# Fitting an antibody to the strands and loops of IF-1

A surface of β-strands and short loops poses a mixed chemical problem. Its hydrophobic side chains lie among charges and backbone groups that are comfortable in water, so a binder has to cover the former without leaving the latter short of partners. Here that surface belongs to translation initiation factor IF-1 from Myxococcota, and the binder is an antibody Fv.

Target: MARRSPRGRKKKFERNFEQEDKRDDHIKLNGVVSQVYAGGQFEVTTESGAAVRAQLCGRMRKFRIRVILGDRVTVALSPYDLTHGMIVFRDK

Starting design: VH: QVQLRESGPGLVKPSQTLSLTCTVSGDSITSRIAQWNWIRQRPGRGLEWIGYILLGGITKYNPSLRSRIAISLETAKNQLSLRLSSVSAADTAIYYCARRLLDISSSSSDDDFGFWGQGTLVTVSS VL: DIQMTQSPSSLSASVGDRVTITCRASHNRPTFVNWYQQKPGKAPKLLIYATDKLQSGVPSRFSGSGSRTDFTLTISSLQPEDFAAYYCQQLASEPLTFGQGTRLEIK

This is the structural model for those sequences.
Amino acid sequence: MARRSPRGRKKKFERNFEQEDKRDDHIKLNGVVSQVYAGGQFEVTTESGAAVRAQLCGRMRKFRIRVILGDRVTVALSPYDLTHGMIVFRDK
Amino acid sequence: QVQLRESGPGLVKPSQTLSLTCTVSGDSITSRIAQWNWIRQRPGRGLEWIGYILLGGITKYNPSLRSRIAISLETAKNQLSLRLSSVSAADTAIYYCARRLLDISSSSSDDDFGFWGQGTLVTVSS
Amino acid sequence: DIQMTQSPSSLSASVGDRVTITCRASHNRPTFVNWYQQKPGKAPKLLIYATDKLQSGVPSRFSGSGSRTDFTLTISSLQPEDFAAYYCQQLASEPLTFGQGTRLEIK
């Protein structure tokens, strides 16, 4: 059986990213970066006003995406802990 | 359509604990991602945020009242509660419960993103 | 704590007037603001959420705008049923403070 070496590697890479960002029980909320902390930590105020302590997801760190105060972002968080999450997308 | 109704004793003596219940109907407390808030309005004053609770049990309280507040959920009864200890005349107010939805989706703009109960007056007097 | 200062504290206006109420945060911190209407003896009612989004069922004469520390509620053509108290609420950090309110009265 042929190993899907080149196609499988790209597919596996995309699935790893999707699996990091695509947890079945995680919710995505839109918001704005309201604080920047040391160590790659942020506070995101969601459109509904919830404050979420977040860090960049693995994909964004891997691609060195920069996030600053006032950026509009999407956070992924567990419905069991709405105070902590991951920034998974930066608008614009 | 969600409905919220506050209930509890209208008169509480000083130094006692004020206990209120908010009964949620028309929707389950567990069906949406929301903050379940308590807010009050003292006579002749504006609105004062007391605190909220999330479905997972996480609470946030106004620091001015934090030592005296306990907010809890009873999901089996579709209710949330407020306990405020060591009350005084300064705690006389109309008390409201309110749901603030956290999931604001552009395709779901028909939701009520901040629904309030009708309020209940609590008087603290001997 | 973020304090929200509303201006004016009260105003008189006539039916048909354009009314503007402002809300200013004490800290320069990106946030979203909700706006509420409260008629005498009634619970507050959400008008505007996320600073500029109109709640379903609220007339389009109401609008919101603003960013960071300065937020505005506008009523484009005042109607008799709009005479009420109005409150903003900041959603950036707990305590989730309200402005002190603006009382809108008929002239």
């Amino acid at each position: 059986m042929a190993r899907r070496s080149p196609r499988g590697r790209k597919k596996k890479f995309e699935r790893n990213f999707e699996q990091e960002d695509k947890r079945d029980d995680h919710i995505k909320l839109n918001g704005v970066v309201s604080q920047v902390y040391a160590g790659g930590q942020f506070e995101v105020t969601t459109e509904s006003g919830a404050a979420v302590r977040a860090q960049l997801c693995g994909r964004m760190r891997k691609f060195r995406i920069r996030v600053i105060l006032g950026d509009r972002v999407t956070v992924a968080l567990s419905p069991y802990d709405l105070t902590h999450g991951m920034i998974v997308f930066r608008d614009k | 359509q969600v409905q919220l109704r506050e209930s509890g004793p209208g008169l509480v003596k000083p130094s006692q604990t004020l206990s209120l219940t908010c009964t949620v109907s028309g929707d389950s407390i567990t069906s949406r991602i929301a903050q379940w808030n308590w807010i009050r309005q003292r006579p002749g004053r504006g609105l004062e945020w007391i605190g909220y609770i999330l479905l997972g049990g996480i609470t946030k309280y106004n620091p001015s009242l934090r030592s005296r507040i306990a907010i809890s959920l009873e999901t089996a009864k579709n209710q949330l509660s407020l306990r405020l200890s060591s009350v005084s005349a300064a705690d006389t107010a109309i008390y409201y419960c309110a749901r603030r939805l956290l999931d604001i989706s552009s395709s779901s703009s028909d939701d009520d993103f901040g629904f309030w109960g009708q309020g209940t007056l609590v008087t603290v007097s001997s | 704590d973020i304090q929200m200062t509303q201006s004016p504290s009260s105003l008189s206006a006539s039916v048909g007037d354009r009314v503007t109420i402002t809300c200013r945060a004490s800290h320069n911190r990106p946030t979203f603001v909700n706006w509420y209407q409260q008629k005498p003896g009634k619970a507050p009612k959400l008008l505007i959420y996320a600073t500029d989004k109109l709640q379903s069922g609220v007339p389009s004469r109401f609008s919101g705008s603003g960013s960071r520390t300065d937020f505005t509620l506008t009523i484009s053509s005042l109607q008799p049923e709009d005479f009420a108290a109005y409150y903003c609420q900041q959603l950036a950090s707990e305590p989730l403070t309200f402005g002190q309110g603006t009382r809108l009265e008929i002239k």

Numbering is sequential along each chain. Antibody residues carry a VH or VL label, and unlabelled residues are the target's. Every structure and every effect on binding comes from a computational prediction, with nothing measured. The starting design is the first running best.

## VH L102->I

The bottom line on VH L102->I is that predicted binding is about unchanged. In CDR-H3, the leucine rests against S48 and A50, and its backbone hydrogen-bonds to S48. Isoleucine only brushes L29 and S48, so those original contacts look dispensable, at least with a similar hydrophobe in place. Leucine stays.

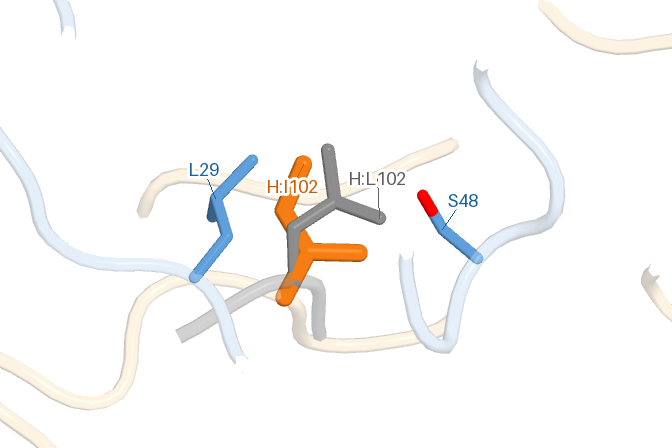
VH L102->I near L29 and S48, with the old binder laid onto the new pose, the old side chain gray, the new one orange and target residues blue. Here and below, any dashes link polar atoms that lie close in one sampled model; the text follows the consensus of the predictions, so the two can differ.

## VH L102->N + VH I104->G

Modeling suggests that with VH L102->N + VH I104->G the binder loses affinity. The pair makes the residue beside S48 and A50 polar and removes the side chain lying against E47 and S48. No reliable pose emerges. Lost hydrophobic surface or a floppier loop could be responsible, and neither mutation is kept.

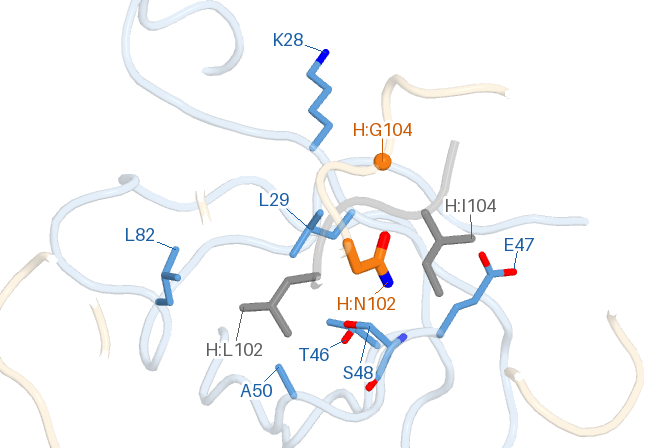
VH L102->N + VH I104->G laid onto the earlier pose, near E47, S48 and A50.

## VH L54->P

Per the model, VH L54->P probably impairs recognition. This CDR-H2 leucine meets L82 in a simple hydrophobic pairing. Proline reaches less far and constrains the backbone, either of which might explain why the mutant's placement becomes uncertain. It is dropped.

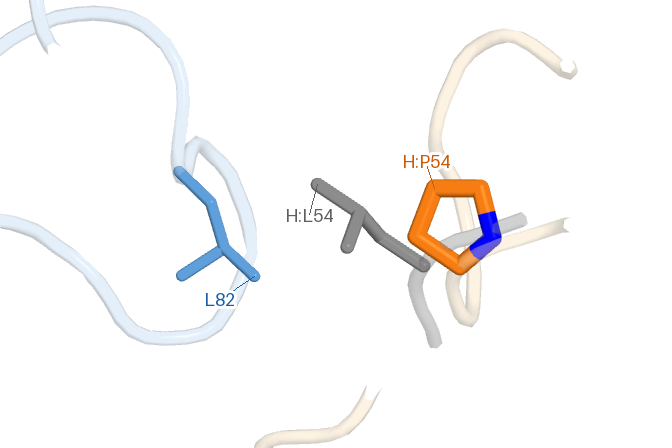
VH L54->P beside L82.

## VH L102->Q

For VH L102->Q, predicted affinity falls relative to the running best. An amide replaces the leucine against S48 and A50, and the model cannot dock the mutant convincingly. Since isoleucine is tolerated and asparagine belongs to a losing pair, the position seems to prefer a nonpolar side chain. Leucine remains.

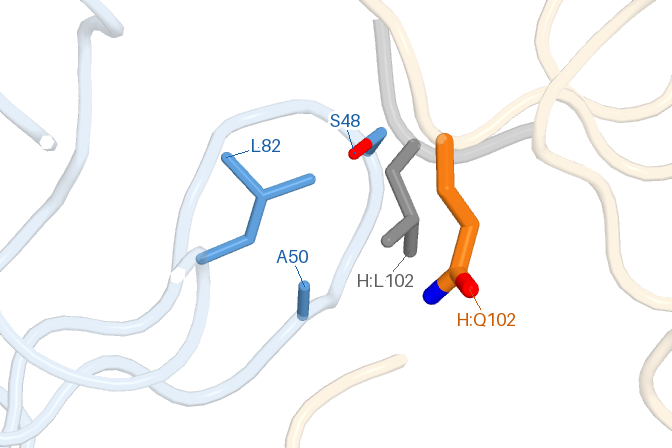
VH L102->Q with S48, A50 and L82.

## VH I104->V + VL T31->F

The verdict on VH I104->V + VL T31->F is greatly improved predicted binding. Where the isoleucine lay against E47 and S48, VH V104 lies along K28, L29 and N30, forming a backbone-to-backbone hydrogen bond with K28. Valine's compact, branched shape plausibly suits this approach to a strand. VL F31, in CDR-L1, only skims V32 and T45, as threonine did.

Elsewhere, VL D52 gains a salt bridge with R72, though VL K53 also nears that like charge, and VL L91 bonds backbone to backbone with G49. VH I33 leaves L82, VH I58 leaves T83, and VH L102 loses its bond to S48. The credit cannot be split between the mutations, and both enter the running best.

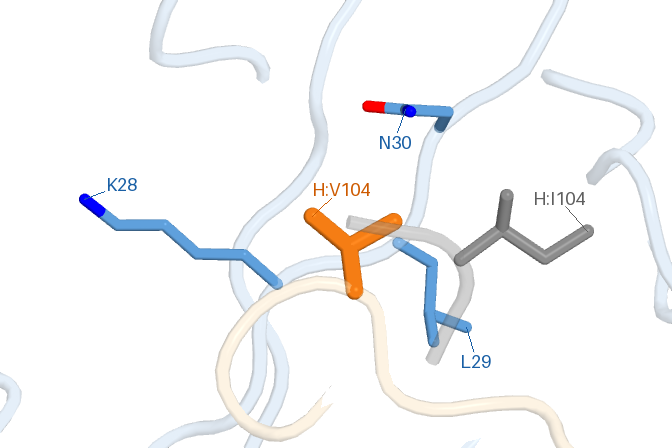
VH I104->V against K28, L29 and N30, with the old binder laid onto the new pose.

## VH D103->F

With VH D103->F, modeling suggests a large loss of affinity. The CDR-H3 aspartate only grazes K28, yet phenylalanine leaves the complex without a dependable pose. So light a contact explains little, though the acid may help shape the loop or complement the nearby lysine. Aspartate stays.

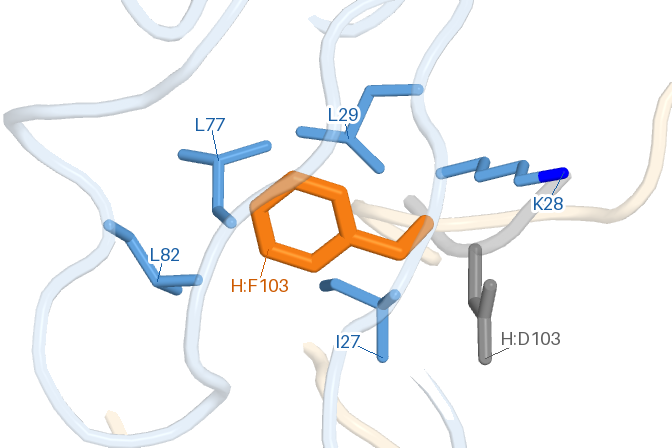
VH D103->F laid onto the earlier pose, near I27, K28, L29 and L82.

## VH F113->Y

VH F113->Y probably leaves recognition intact, according to the model. Neither ring makes lasting contact with the target from this CDR-H3 position, so the added hydroxyl has no obvious partner there. The running best is unchanged.

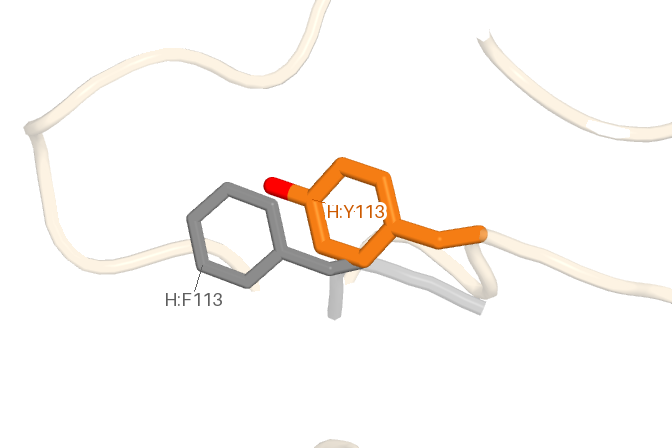
VH F113->Y, with no target residue close enough to draw.

## VH S105->P + VL P30->Y

For VH S105->P + VL P30->Y, predicted affinity rises. In CDR-L1, tyrosine keeps proline's contacts with V32, L69 and G70 but gives up S34. A broad ring is a reasonable cover for two hydrophobes and an exposed glycine. In CDR-H3, the serine's faint touch on K28 becomes a faint touch on N30, and proline may stiffen the loop. VL L91 loses its hydrogen bond to G49. Either mutation could supply the gain, and both are carried forward.

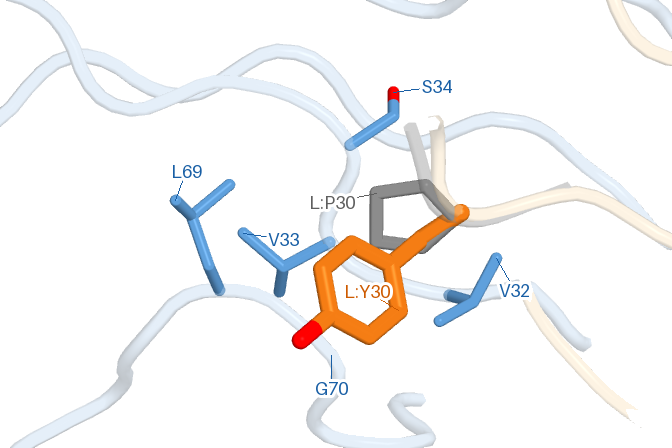
VL P30->Y with V32, S34, L69 and G70.

## VH D103->F in the new background

This time, VH D103->F comes down to poorer predicted binding. The aspartate now only brushes L29, whereas phenylalanine settles against L29 and L82 in a shifted pose. VH R100 and VH L102 gain hydrogen bonds to S48, and VH S106 gains one to K28, while VH I33 leaves I27 and VL L91 leaves S48. New contacts need not make a better interface, perhaps because the shift sacrifices a better overall fit. Aspartate is retained.

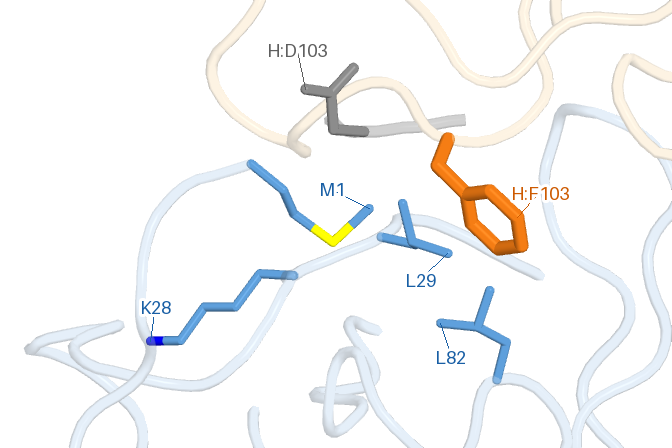
VH D103->F with K28, L29 and L82.

## VL Y30->Q + VL A50->N

Modeling indicates that VL Y30->Q + VL A50->N costs the binder much of its affinity. One amide replaces the ring over V32, L69 and G70, and the other replaces the small CDR-L2 methyl against E47. With no trustworthy pose, lost hydrophobic cover and crowding both remain possible causes. The pair is discarded.

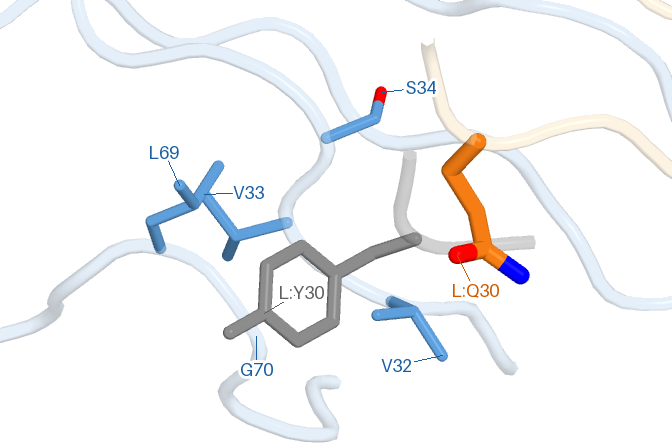
VL Y30->Q near V32, L69 and G70.

## VH L102->M + VH P105->T

In the model, VH L102->M + VH P105->T probably impairs recognition severely. The leucine lightly touches L29, S48 and L82, the proline lightly touches N30, and their replacements yield no settled complex. Both new residues allow more motion, so the loop's shape may be what suffers. Neither is kept.

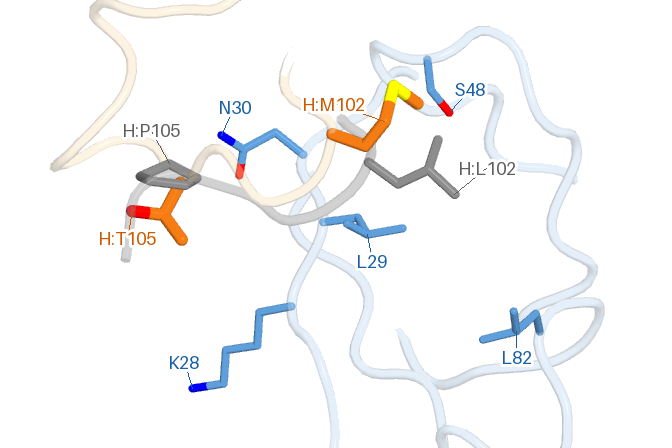
VH L102->M + VH P105->T near L29, N30, S48 and L82.

## VH S106->D

Predicted affinity for VH S106->D drops below the running best. The serine has no persistent target contact, while aspartate just reaches N30, and VH R100 comes away from S48. Placing a charge at the interface without a countercharge could be costly, although the contacts do not establish that. Serine stays.

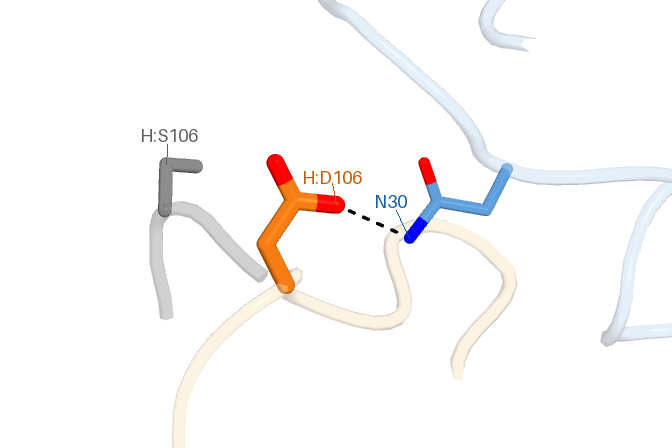
VH S106->D beside N30, with the old binder laid onto the new pose.

## VL F32->I

The upshot of VL F32->I is much poorer predicted binding. This CDR-L1 phenylalanine spans G31, V32, T46 and E47, and the model cannot place the isoleucine mutant with any assurance. Hydrophobicity alone appears insufficient. A flat ring can probably lie across the glycine and neighboring strand in a way a branched chain cannot. Phenylalanine stays.

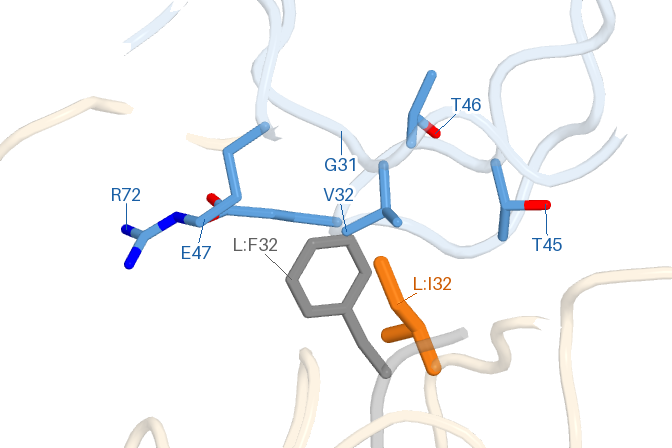
VL F32->I with G31, V32, T46, E47 and R72.

## VL Y30->T

Modeling suggests a steep loss of affinity upon VL Y30->T, which also leaves the pose unresolved. Here the tyrosine over V32, L69 and G70 is replaced on its own. Proline and tyrosine both cover this patch with a ring, which small, polar threonine, like the earlier glutamine, may be unable to imitate. Tyrosine is retained.

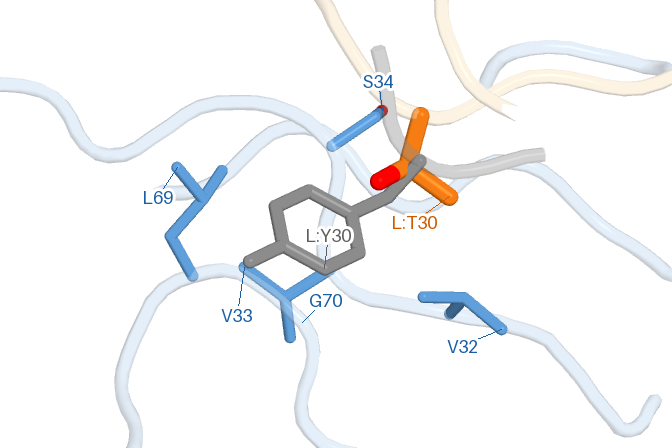
VL Y30->T near V32, L69 and G70.

## VH R100->Q

By the model's account, VH R100->Q probably enhances recognition. The CDR-H3 arginine presses against S48, while glutamine hardly reaches it. The gains appear elsewhere: VH Q35 hydrogen-bonds to S48, VL F32 extends onto R72, and VL L91 meets E47. A shorter, neutral side chain may let the E47 and S48 loop seat more closely. This mutant becomes the running best.

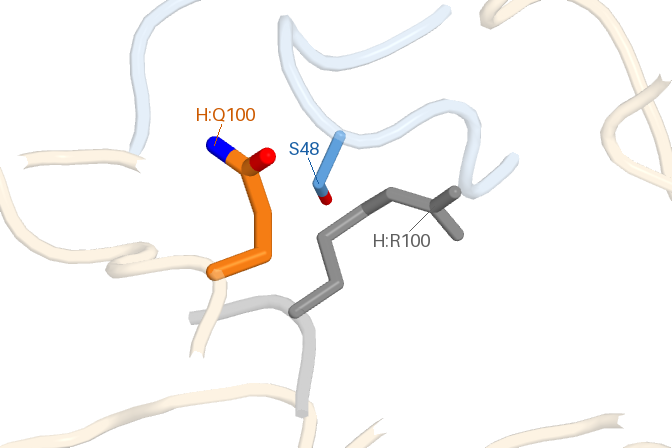
VH R100->Q beside S48.

## VH I58->S + VL Y30->P

For VH I58->S + VL Y30->P, expected affinity falls. Neither isoleucine nor serine holds a target contact from this CDR-H2 position. The restored proline touches V32, S34, L69 and G70, and the VL A50 backbone gains a hydrogen bond to R72. The result fits a preference for tyrosine's larger surface, but an indirect effect of the serine cannot be excluded. Both are dropped.

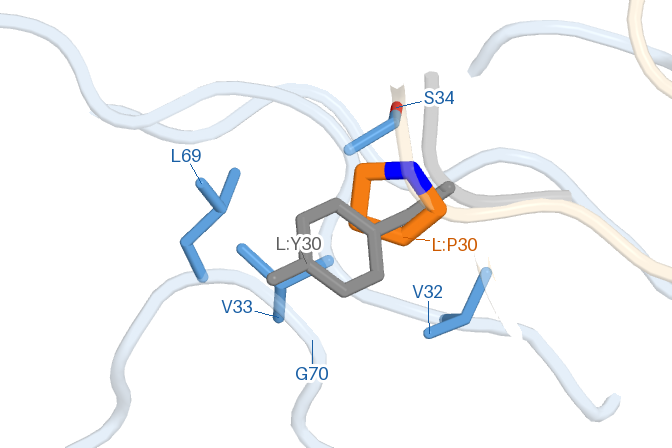
VL Y30->P with V32, S34, L69 and G70.

## What IF-1 asks of a binder

The best design overall carries VH R100->Q + VH I104->V + VH S105->P + VL P30->Y + VL T31->F. Its predicted binding is far better than that of the starting design, and its interface is modelled with confidence.

Final design: VH: QVQLRESGPGLVKPSQTLSLTCTVSGDSITSRIAQWNWIRQRPGRGLEWIGYILLGGITKYNPSLRSRIAISLETAKNQLSLRLSSVSAADTAIYYCARQLLDVPSSSSDDDFGFWGQGTLVTVSS VL: DIQMTQSPSSLSASVGDRVTITCRASHNRYFFVNWYQQKPGKAPKLLIYATDKLQSGVPSRFSGSGSRTDFTLTISSLQPEDFAAYYCQQLASEPLTFGQGTRLEIK

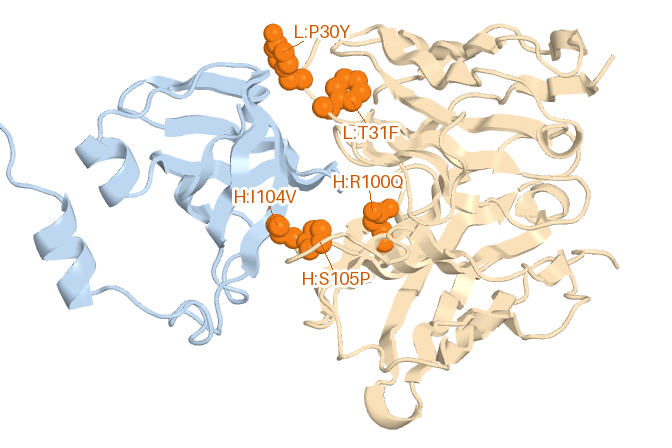
The final complex, with the target pale blue, the binder pale orange and side chains that differ from the start as orange spheres.

The predictions favor aromatic rings in CDR-L1, with VL Y30 over V32, L69 and G70, and VL F32 reaching from G31 and V32 to T46, E47 and R72. They also favor a design in which compact VH V104 follows K28 to N30 and hydrogen-bonds to the backbone, while VH I33 covers I27.

Around S48, neutral glutamine is preferred to arginine at VH 100, with VH Q35 supplying the hydrogen bond. VL A50 and VL L91 rest against E47. Charges pair up through VL D52 with R72 and VL K53 with E47, although that lysine remains close to R72.

The models argue against giving up the ring at VL 30 or VL 32, and against glutamine at VH 102, phenylalanine at VH 103, aspartate at VH 106 or proline at VH 54. Even CDR-H3 residues that scarcely meet the target deserve caution, since they may hold their neighbors in place.